# Fitting an antibody to a DinI family protein

The surface this antibody covers on its target, a DinI family protein, combines helices, a short stretch of strand and the loop at the end of the chain. Greasy side chains lie there beside polar and acidic ones. All structures and binding effects described here come from computation, not experiment.

Target sequence: MRVEIMIDKEQKISQATLEALETELYRNLTPLYPKTAIRIRKGSANGIELTGLKLDEDKQRVMEIMQQVWEDDSWLH

Starting antibody Fv: VH: EVQLVQSGAEVKKPGSSVKVSCKASGGTFSEYSISWVRQAPGQGLEWMGGIVRIFGTANYAQKFQGRVTITADESTSTAYMELSSLRSEDTAVYYCARKRNLDLLSPNPTVSWGQGTLVTVSS VL: NFMLTQPHSVSESPGKTVTISCTRSSGSISRSHVYWYQQRPGSAPTTVIYRNTYRPSGVPDRFSGSIDSSSNSASLTISGLKTEDEADYYCQSLDKSSRVYVFGGGTKLTVL

Computed backbone of the complex, before any changes:
Amino acid sequence: MRVEIMIDKEQKISQATLEALETELYRNLTPLYPKTAIRIRKGSANGIELTGLKLDEDKQRVMEIMQQVWEDDSWLH
Amino acid sequence: EVQLVQSGAEVKKPGSSVKVSCKASGGTFSEYSISWVRQAPGQGLEWMGGIVRIFGTANYAQKFQGRVTITADESTSTAYMELSSLRSEDTAVYYCARKRNLDLLSPNPTVSWGQGTLVTVSS
Amino acid sequence: NFMLTQPHSVSESPGKTVTISCTRSSGSISRSHVYWYQQRPGSAPTTVIYRNTYRPSGVPDRFSGSIDSSSNSASLTISGLKTEDEADYYCQSLDKSSRVYVFGGGTKLTVL
Repeated sequence: MRVEIMIDKEQKISQATLEALETELYRNLTPLYPKTAIRIRKGSANGIELTGLKLDEDKQRVMEIMQQVWEDDSWLH
Repeated sequence: EVQLVQSGAEVKKPGSSVKVSCKASGGTFSEYSISWVRQAPGQGLEWMGGIVRIFGTANYAQKFQGRVTITADESTSTAYMELSSLRSEDTAVYYCARKRNLDLLSPNPTVSWGQGTLVTVSS
Repeated sequence: NFMLTQPHSVSESPGKTVTISCTRSSGSISRSHVYWYQQRPGSAPTTVIYRNTYRPSGVPDRFSGSIDSSSNSASLTISGLKTEDEADYYCQSLDKSSRVYVFGGGTKLTVL
């Protein structure tokens, strides 16, 4: 599974925060998807692309996990 | 500071639906989670559900599962909450609230509230 | 889901200190951040504490938040009480397992 995340470069999100987000995403996804690769970059717009998943149920589960990580900032301590 | 402006008060009959809008006036919408919270007259705050724009997925409190739909439109910076099969118990003020989850270095509040939308359900 | 339990009401005199508790029924209070909201009659809520202990800009430093892991609770403390502090106060936290935000039942603060 590959996760591509683009963050709009106009957003005030520090590189340290993006690195912590990447680490937390790996922590939550690799138990279920051991061959996970994540790339977070800044660009012209926000976006997410998931590849390497065949079942809609797996895509849904991954998106729900990512949403939970995004909504919960407790991992930045 | 982002301002959240909600649609106006509504009077509805039992069995109908209501759709409340919440427009953000500043900042990008995609870095935020938008929650919908209601408050019946004389009662406390009740979380209904929320959406994170970048992921496009909504979560709902179990009490509202199957009756509530939360969506967002990035092009207009507007979130929507639709509640179906209305009952008199759904009479409440409905608030949207925005939480900036990833900007932890901001000196500003991470939660902003809309002004509220009164929905009255009566026969 | 867990519940957050707050006292229904508290009262205290101007100039004194009040503490409002928020006790989590299951799972650790420390698993998610606690937020505190003030709601004056007829108004939308406003944030007075975010991420357990931090004050938004414009909130007086007499408002403080804390976590007590041994009692599995969060607390809002208001020192130097003023009549303008008379409001309803709500705690909120995330249930990570169901991805649902939970509000406490609310506490009515009366300043006599």

Antibody residues are marked HC (heavy chain) or LC (light chain), and unmarked residues belong to the target. Numbering runs sequentially along each chain. Each round alters the template, meaning the best design so far.

## The heavy-chain loops and their neighbours

Q: What do HC N101D and HC D103T, in CDR-H3, do in round 1?

A: Predicted binding stays about level, so the start remains the template. The changes move a negative charge along the loop, but neither design docks reliably enough to reveal contacts.

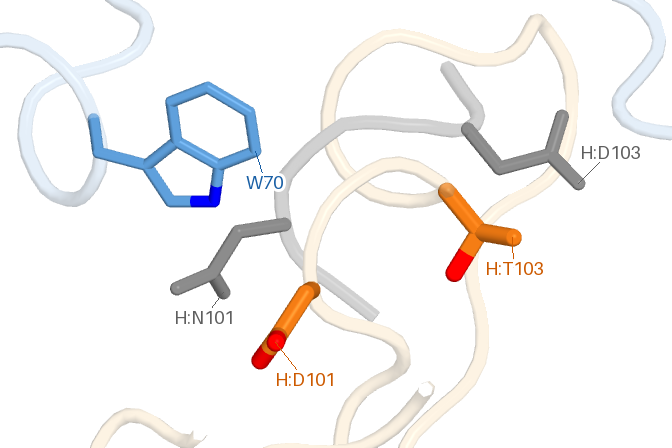
HC N101D and HC D103T with target Trp70, the old binder overlaid on the new pose; old side chains are gray, new ones orange and target residues blue. Here and below, any dashes link polar atoms that lie close in one sampled model; the text goes by what most predictions agree on, which may be fewer bonds.

Q: How do HC I54E and HC F55W, in CDR-H2, fare in round 2?

A: They underperform in silico. One trades a hydrophobic side chain for a charge and the other enlarges a ring, but without a dependable pose the cause is unclear.

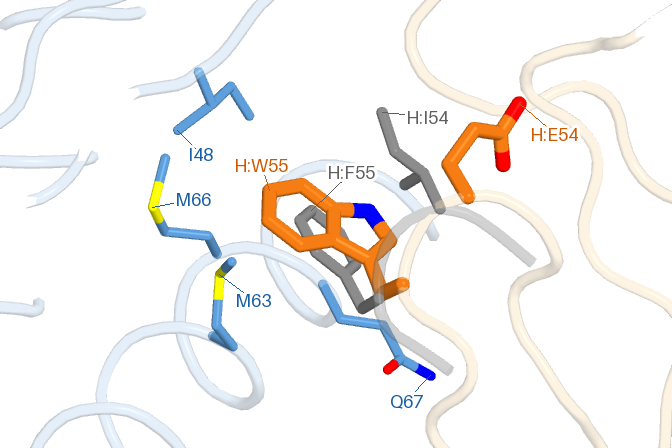
HC I54E and HC F55W with target Ile48, Met63, Met66 and Gln67, the old binder overlaid on the new pose.

Q: Round 3 pairs HC E31Q in CDR-H1 with LC K96T in CDR-L3. What happens?

A: Little shifts in silico, and the template stays. Both changes replace a charge with a neutral polar group, and the antibody's placement remains uncertain.

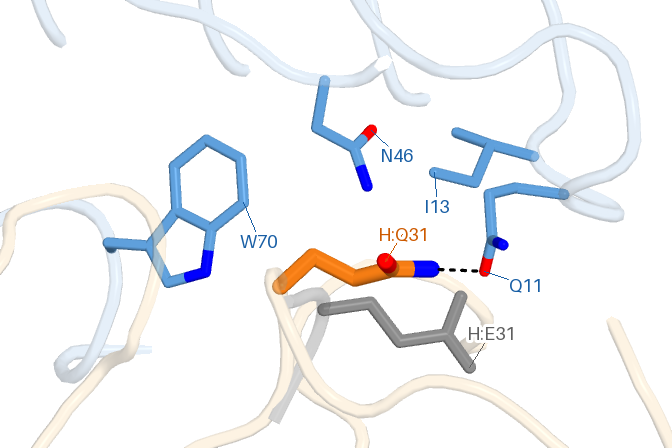
HC E31Q with target Gln11, Ile13, Asn46 and Trp70.

Q: What about HC N101D with HC L104P in round 4?

A: The prediction is roughly a tie, and neither is kept. An added acid and a backbone-restricting proline in CDR-H3 leave the docking unresolved.

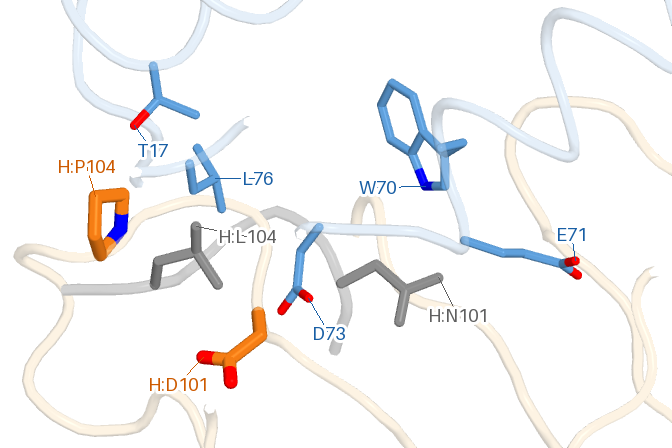
HC N101D and HC L104P with target Thr17, Trp70, Glu71 and Asp73.

Q: And HC L104E alone, in round 5?

A: It outperforms the start in silico and becomes the template. A defined pose emerges, with HC Glu104 hydrogen bonding to Thr17 on a target helix. Neither leucine nor proline has a side chain able to do this, so the bond plausibly helps settle the loop.

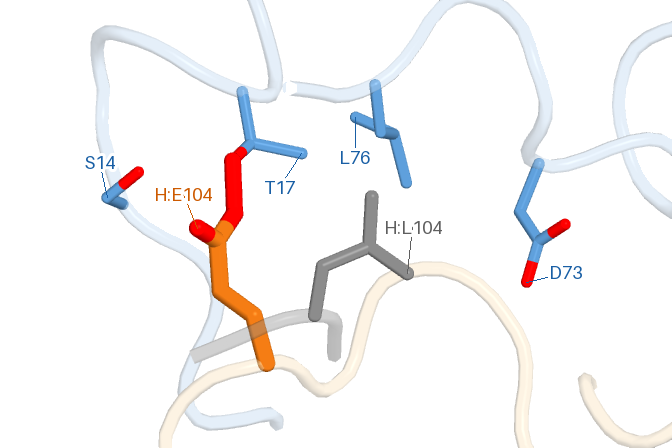
HC L104E with target Ser14, Thr17, Asp73 and Leu76.

## The acidic tail and the patch around Trp70

Q: Round 6 combines HC A58I in CDR-H2 with LC H33Q in CDR-L1. What follows?

A: The variant is predicted to bind more weakly. In the template, HC Ala58 only grazes Gln67, whereas LC His33 rests against Asp73 and Ser74 and hydrogen bonds to Asp73's side chain and backbone. The variant has no reliable pose. Losing histidine looks the likelier cause, though the bulkier isoleucine may contribute.

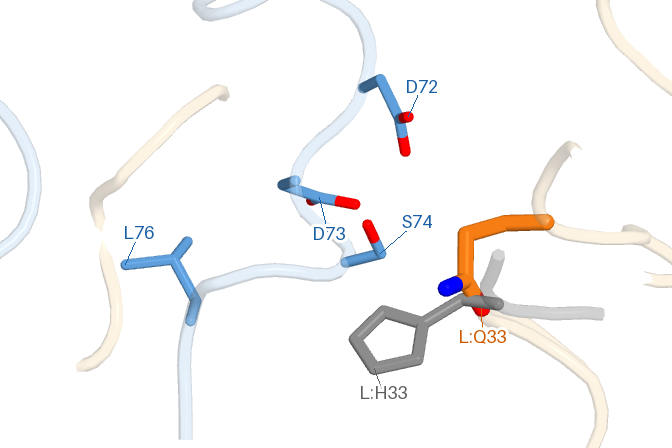
LC H33Q with target Asp72, Asp73, Ser74 and Leu76.

Q: Where does HC S30K, in CDR-H1, leave round 7?

A: About even in silico, so serine stays. Its hydrogen bond to Asn46 gives way to a glancing lysine contact, and LC His33 loses its bond to the Asp73 backbone. Neither bond appears essential here.

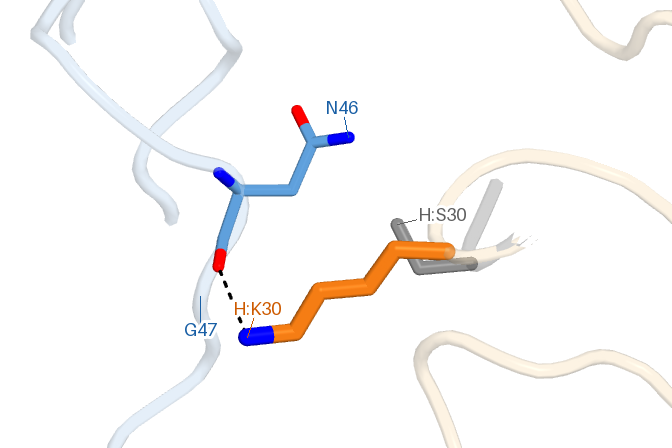
HC S30K with target Asn46 and Gly47.

Q: What comes of HC E31S, HC F55Q and LC K96R in round 8?

A: Predicted binding is far weaker, and the pose becomes uncertain. The template's HC Phe55 nestles among Ile48, Met63, Met66, Gln67 and Trp70, a largely greasy patch that probably suits glutamine poorly. However, HC Glu31 hydrogen bonds to Asn46 and LC Lys96 forms a salt bridge with Asp72, so no single change can take the blame.

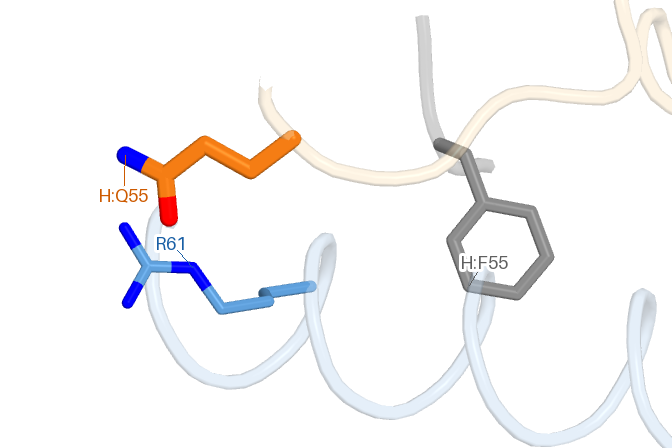
HC F55Q with target Arg61, the old binder overlaid on the new pose.

Q: How does round 9 go, with HC I54R and LC S32V?

A: The pair underperforms in silico. Beforehand, HC Ile54 lies against Asn46, Ile48 and Trp70, while LC Ser32 in CDR-L1 just brushes Ser74. Afterwards, no placement is trustworthy, so the contacts cannot show which change matters.

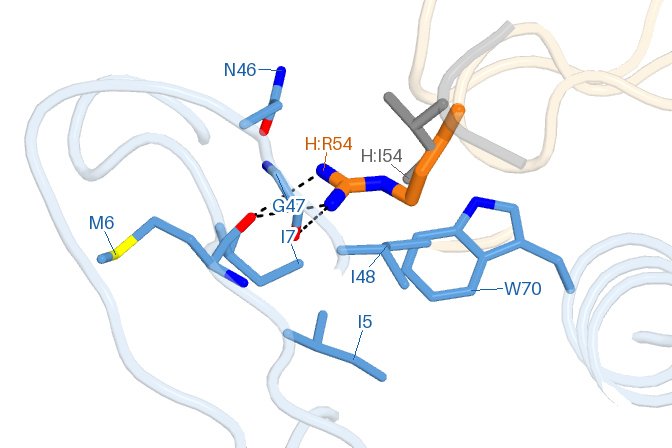
HC I54R with target Met6, Asn46, Gly47, Ile48 and Trp70.

Q: Round 10 brings HC T57H, HC N59R and LC K96R. What is the result?

A: A near draw in silico, leaving the template unchanged. HC His57 keeps threonine's backbone hydrogen bond to Gln67 but not its packing against Glu64, and HC Arg59 stays peripheral. LC Arg96 preserves the Asp72 salt bridge and swaps a bond to Ser74 for a backbone bond to Gln68, while approaching the like-charged Arg27. Gains and costs may cancel.

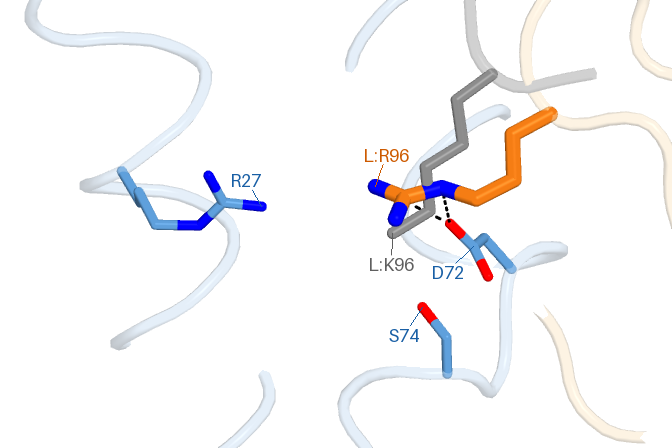
LC K96R with target Arg27, Asp72 and Ser74.

Q: What if HC N101D and HC D103T join LC R51S, in CDR-L2, for round 11?

A: This design is predicted to bind more weakly and lacks a clear pose. In the template, HC Asn101 leans on Trp70, HC Asp103 skims Lys12 and LC Arg51 meets Asp73. Removing a positive charge beside the acidic tail could hurt, as could placing an acid against tryptophan.

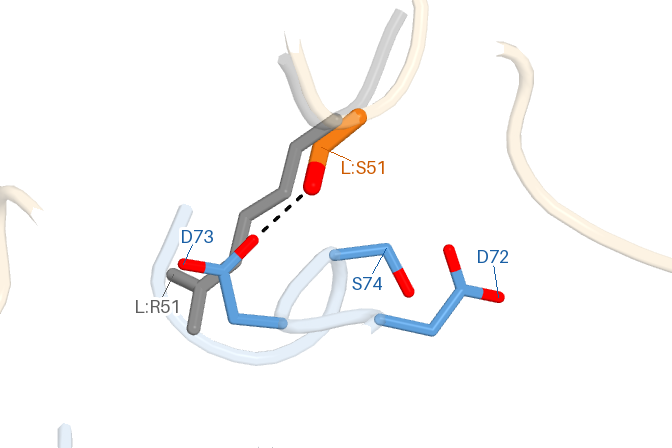
LC R51S with target Asp72, Asp73 and Ser74, the old binder overlaid on the new pose.

## The helix from Met63 to Glu71

Q: What do HC N101L and LC R99H, in the CDR3 loops, bring to round 12?

A: Tighter predicted binding, and both enter the template. HC Leu101 touches Trp70 as asparagine does, but offers the ring a more hydrophobic partner. LC His99 retains arginine's contact with Gln68 and adds a hydrogen bond to Glu71. Either change could account for the gain.

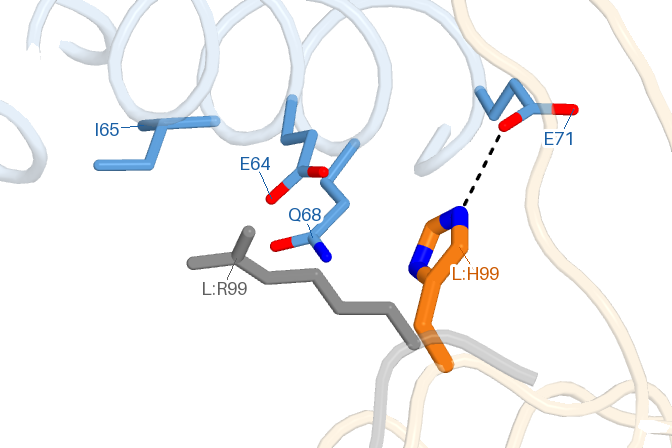
LC R99H with target Glu64, Ile65, Gln68 and Glu71.

Q: Round 13 tries HC F29S, HC T57I and the reversal LC H99R. How does it compare?

A: It outperforms the template by a wide margin in silico, and all three carry forward. In CDR-H1, HC Ser29 makes a backbone-to-backbone hydrogen bond with Lys12, where phenylalanine has no lasting contact. HC Ile57 gives up threonine's bonds to Gln67.

LC Arg99 now forms salt bridges with Glu64 and Glu71 and hydrogen bonds to Gln67, while LC Leu94 and LC Lys96 gain contacts along the helix. Before round 12, the same arginine merely rests on Gln68, which suggests that the other changes help seat CDR-L3 differently.

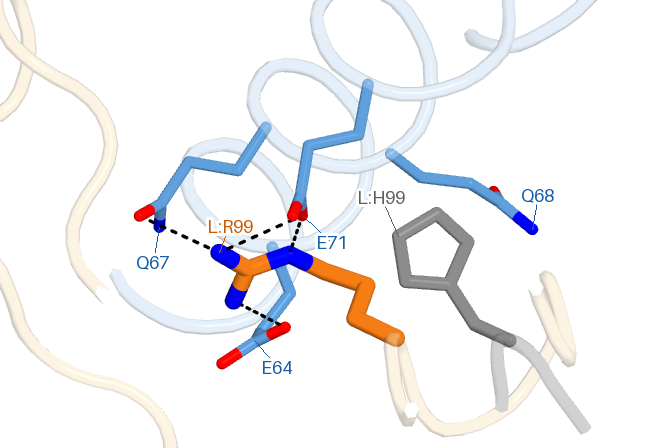
LC H99R with target Glu64, Gln67, Gln68 and Glu71.

Q: How do HC F55G, HC I57V and LC Y101A fare in round 14?

A: They underperform heavily in silico. HC Gly55 has no side chain to fill phenylalanine's hydrophobic patch, and LC Ala101 loses tyrosine's hydrogen bond and packing with Glu71. HC Val57, like isoleucine, makes only faint contact. The missing aromatic rings are the likeliest explanation, though their shares cannot be separated.

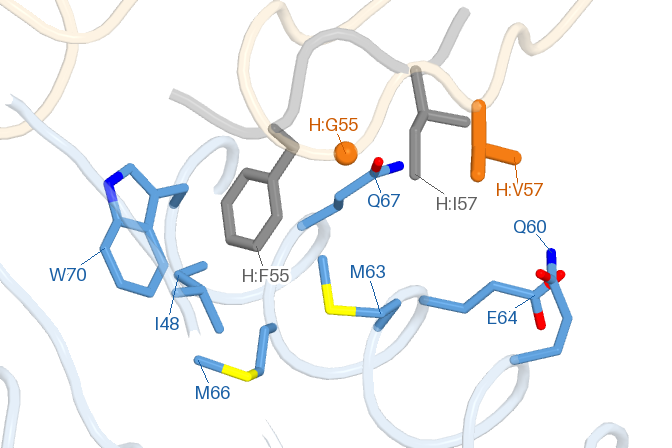
HC F55G and HC I57V with target Ile48, Met63, Met66, Gln67 and Trp70.

## The strands beside Asn46

Q: What happens with HC R53E and HC I54R in round 15?

A: Predicted binding is about the same, so the template stands. HC Glu53 loses arginine's light contacts with Gln11 and Asn46. HC Arg54 keeps isoleucine's packing partners and adds hydrogen bonds to Asn46 and the backbones of Met6 and Gly47, while CDR-L3 loses some packing. Given round 9, tolerance for this arginine may depend on the accompanying residues.

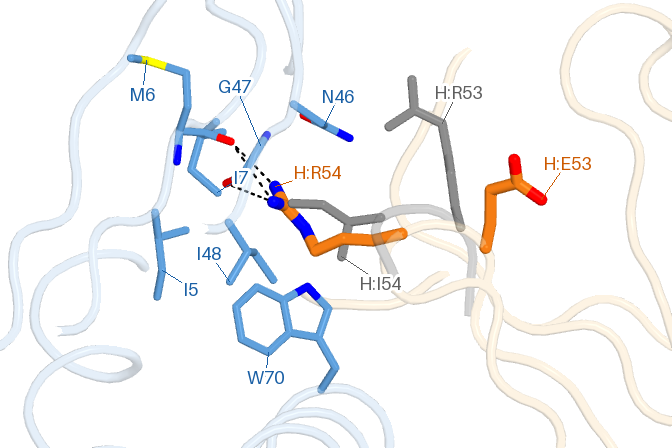
HC R53E and HC I54R with target Met6, Asn46, Gly47, Ile48 and Trp70.

## The whole interface

The best design comes from round 13 and is predicted to bind far more tightly than the start. It carries HC F29S, HC T57I, HC N101L and HC L104E, with the original light chain.

Final sequence: VH: EVQLVQSGAEVKKPGSSVKVSCKASGGTSSEYSISWVRQAPGQGLEWMGGIVRIFGIANYAQKFQGRVTITADESTSTAYMELSSLRSEDTAVYYCARKRLLDELSPNPTVSWGQGTLVTVSS VL: NFMLTQPHSVSESPGKTVTISCTRSSGSISRSHVYWYQQRPGSAPTTVIYRNTYRPSGVPDRFSGSIDSSSNSASLTISGLKTEDEADYYCQSLDKSSRVYVFGGGTKLTVL

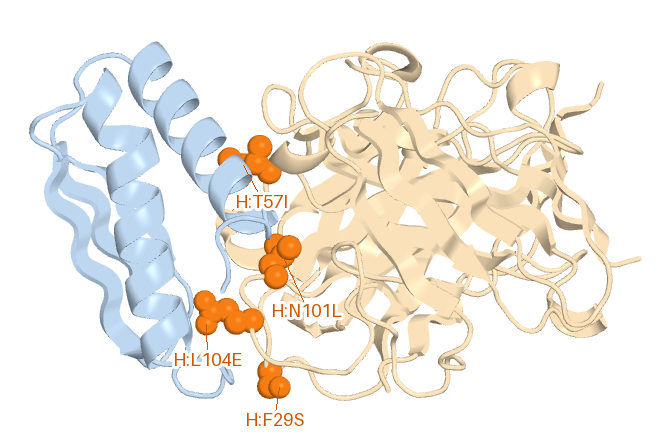
The final complex, with the target pale blue, the binder pale orange and side chains that differ from the start as orange spheres.

The predictions favor hydrophobic cover around Trp70: an aromatic HC Phe55 reaching Ile48, Met63 and Met66, supported by HC Val52, HC Ile54, HC Leu101 and HC Leu102. At the edge, they favor a hydrogen-bond acceptor, HC Glu104, for Thr17, the only gain traced to a single change. The best design also has a small HC Ser29 whose backbone meets Lys12.

Along the acidic helix and tail, they favor positive charges and hydrogen-bond donors: LC Arg99 for Glu64 and Glu71, LC Lys96 for Asp72, LC Tyr101 for Glu71, and LC His33, LC Tyr35 and LC Arg51 around Asp73. Although the evidence comes from combined changes, the predictions argue against making HC Phe55 tiny or polar, and against stripping the light chain of its partners for Glu71 and Asp73.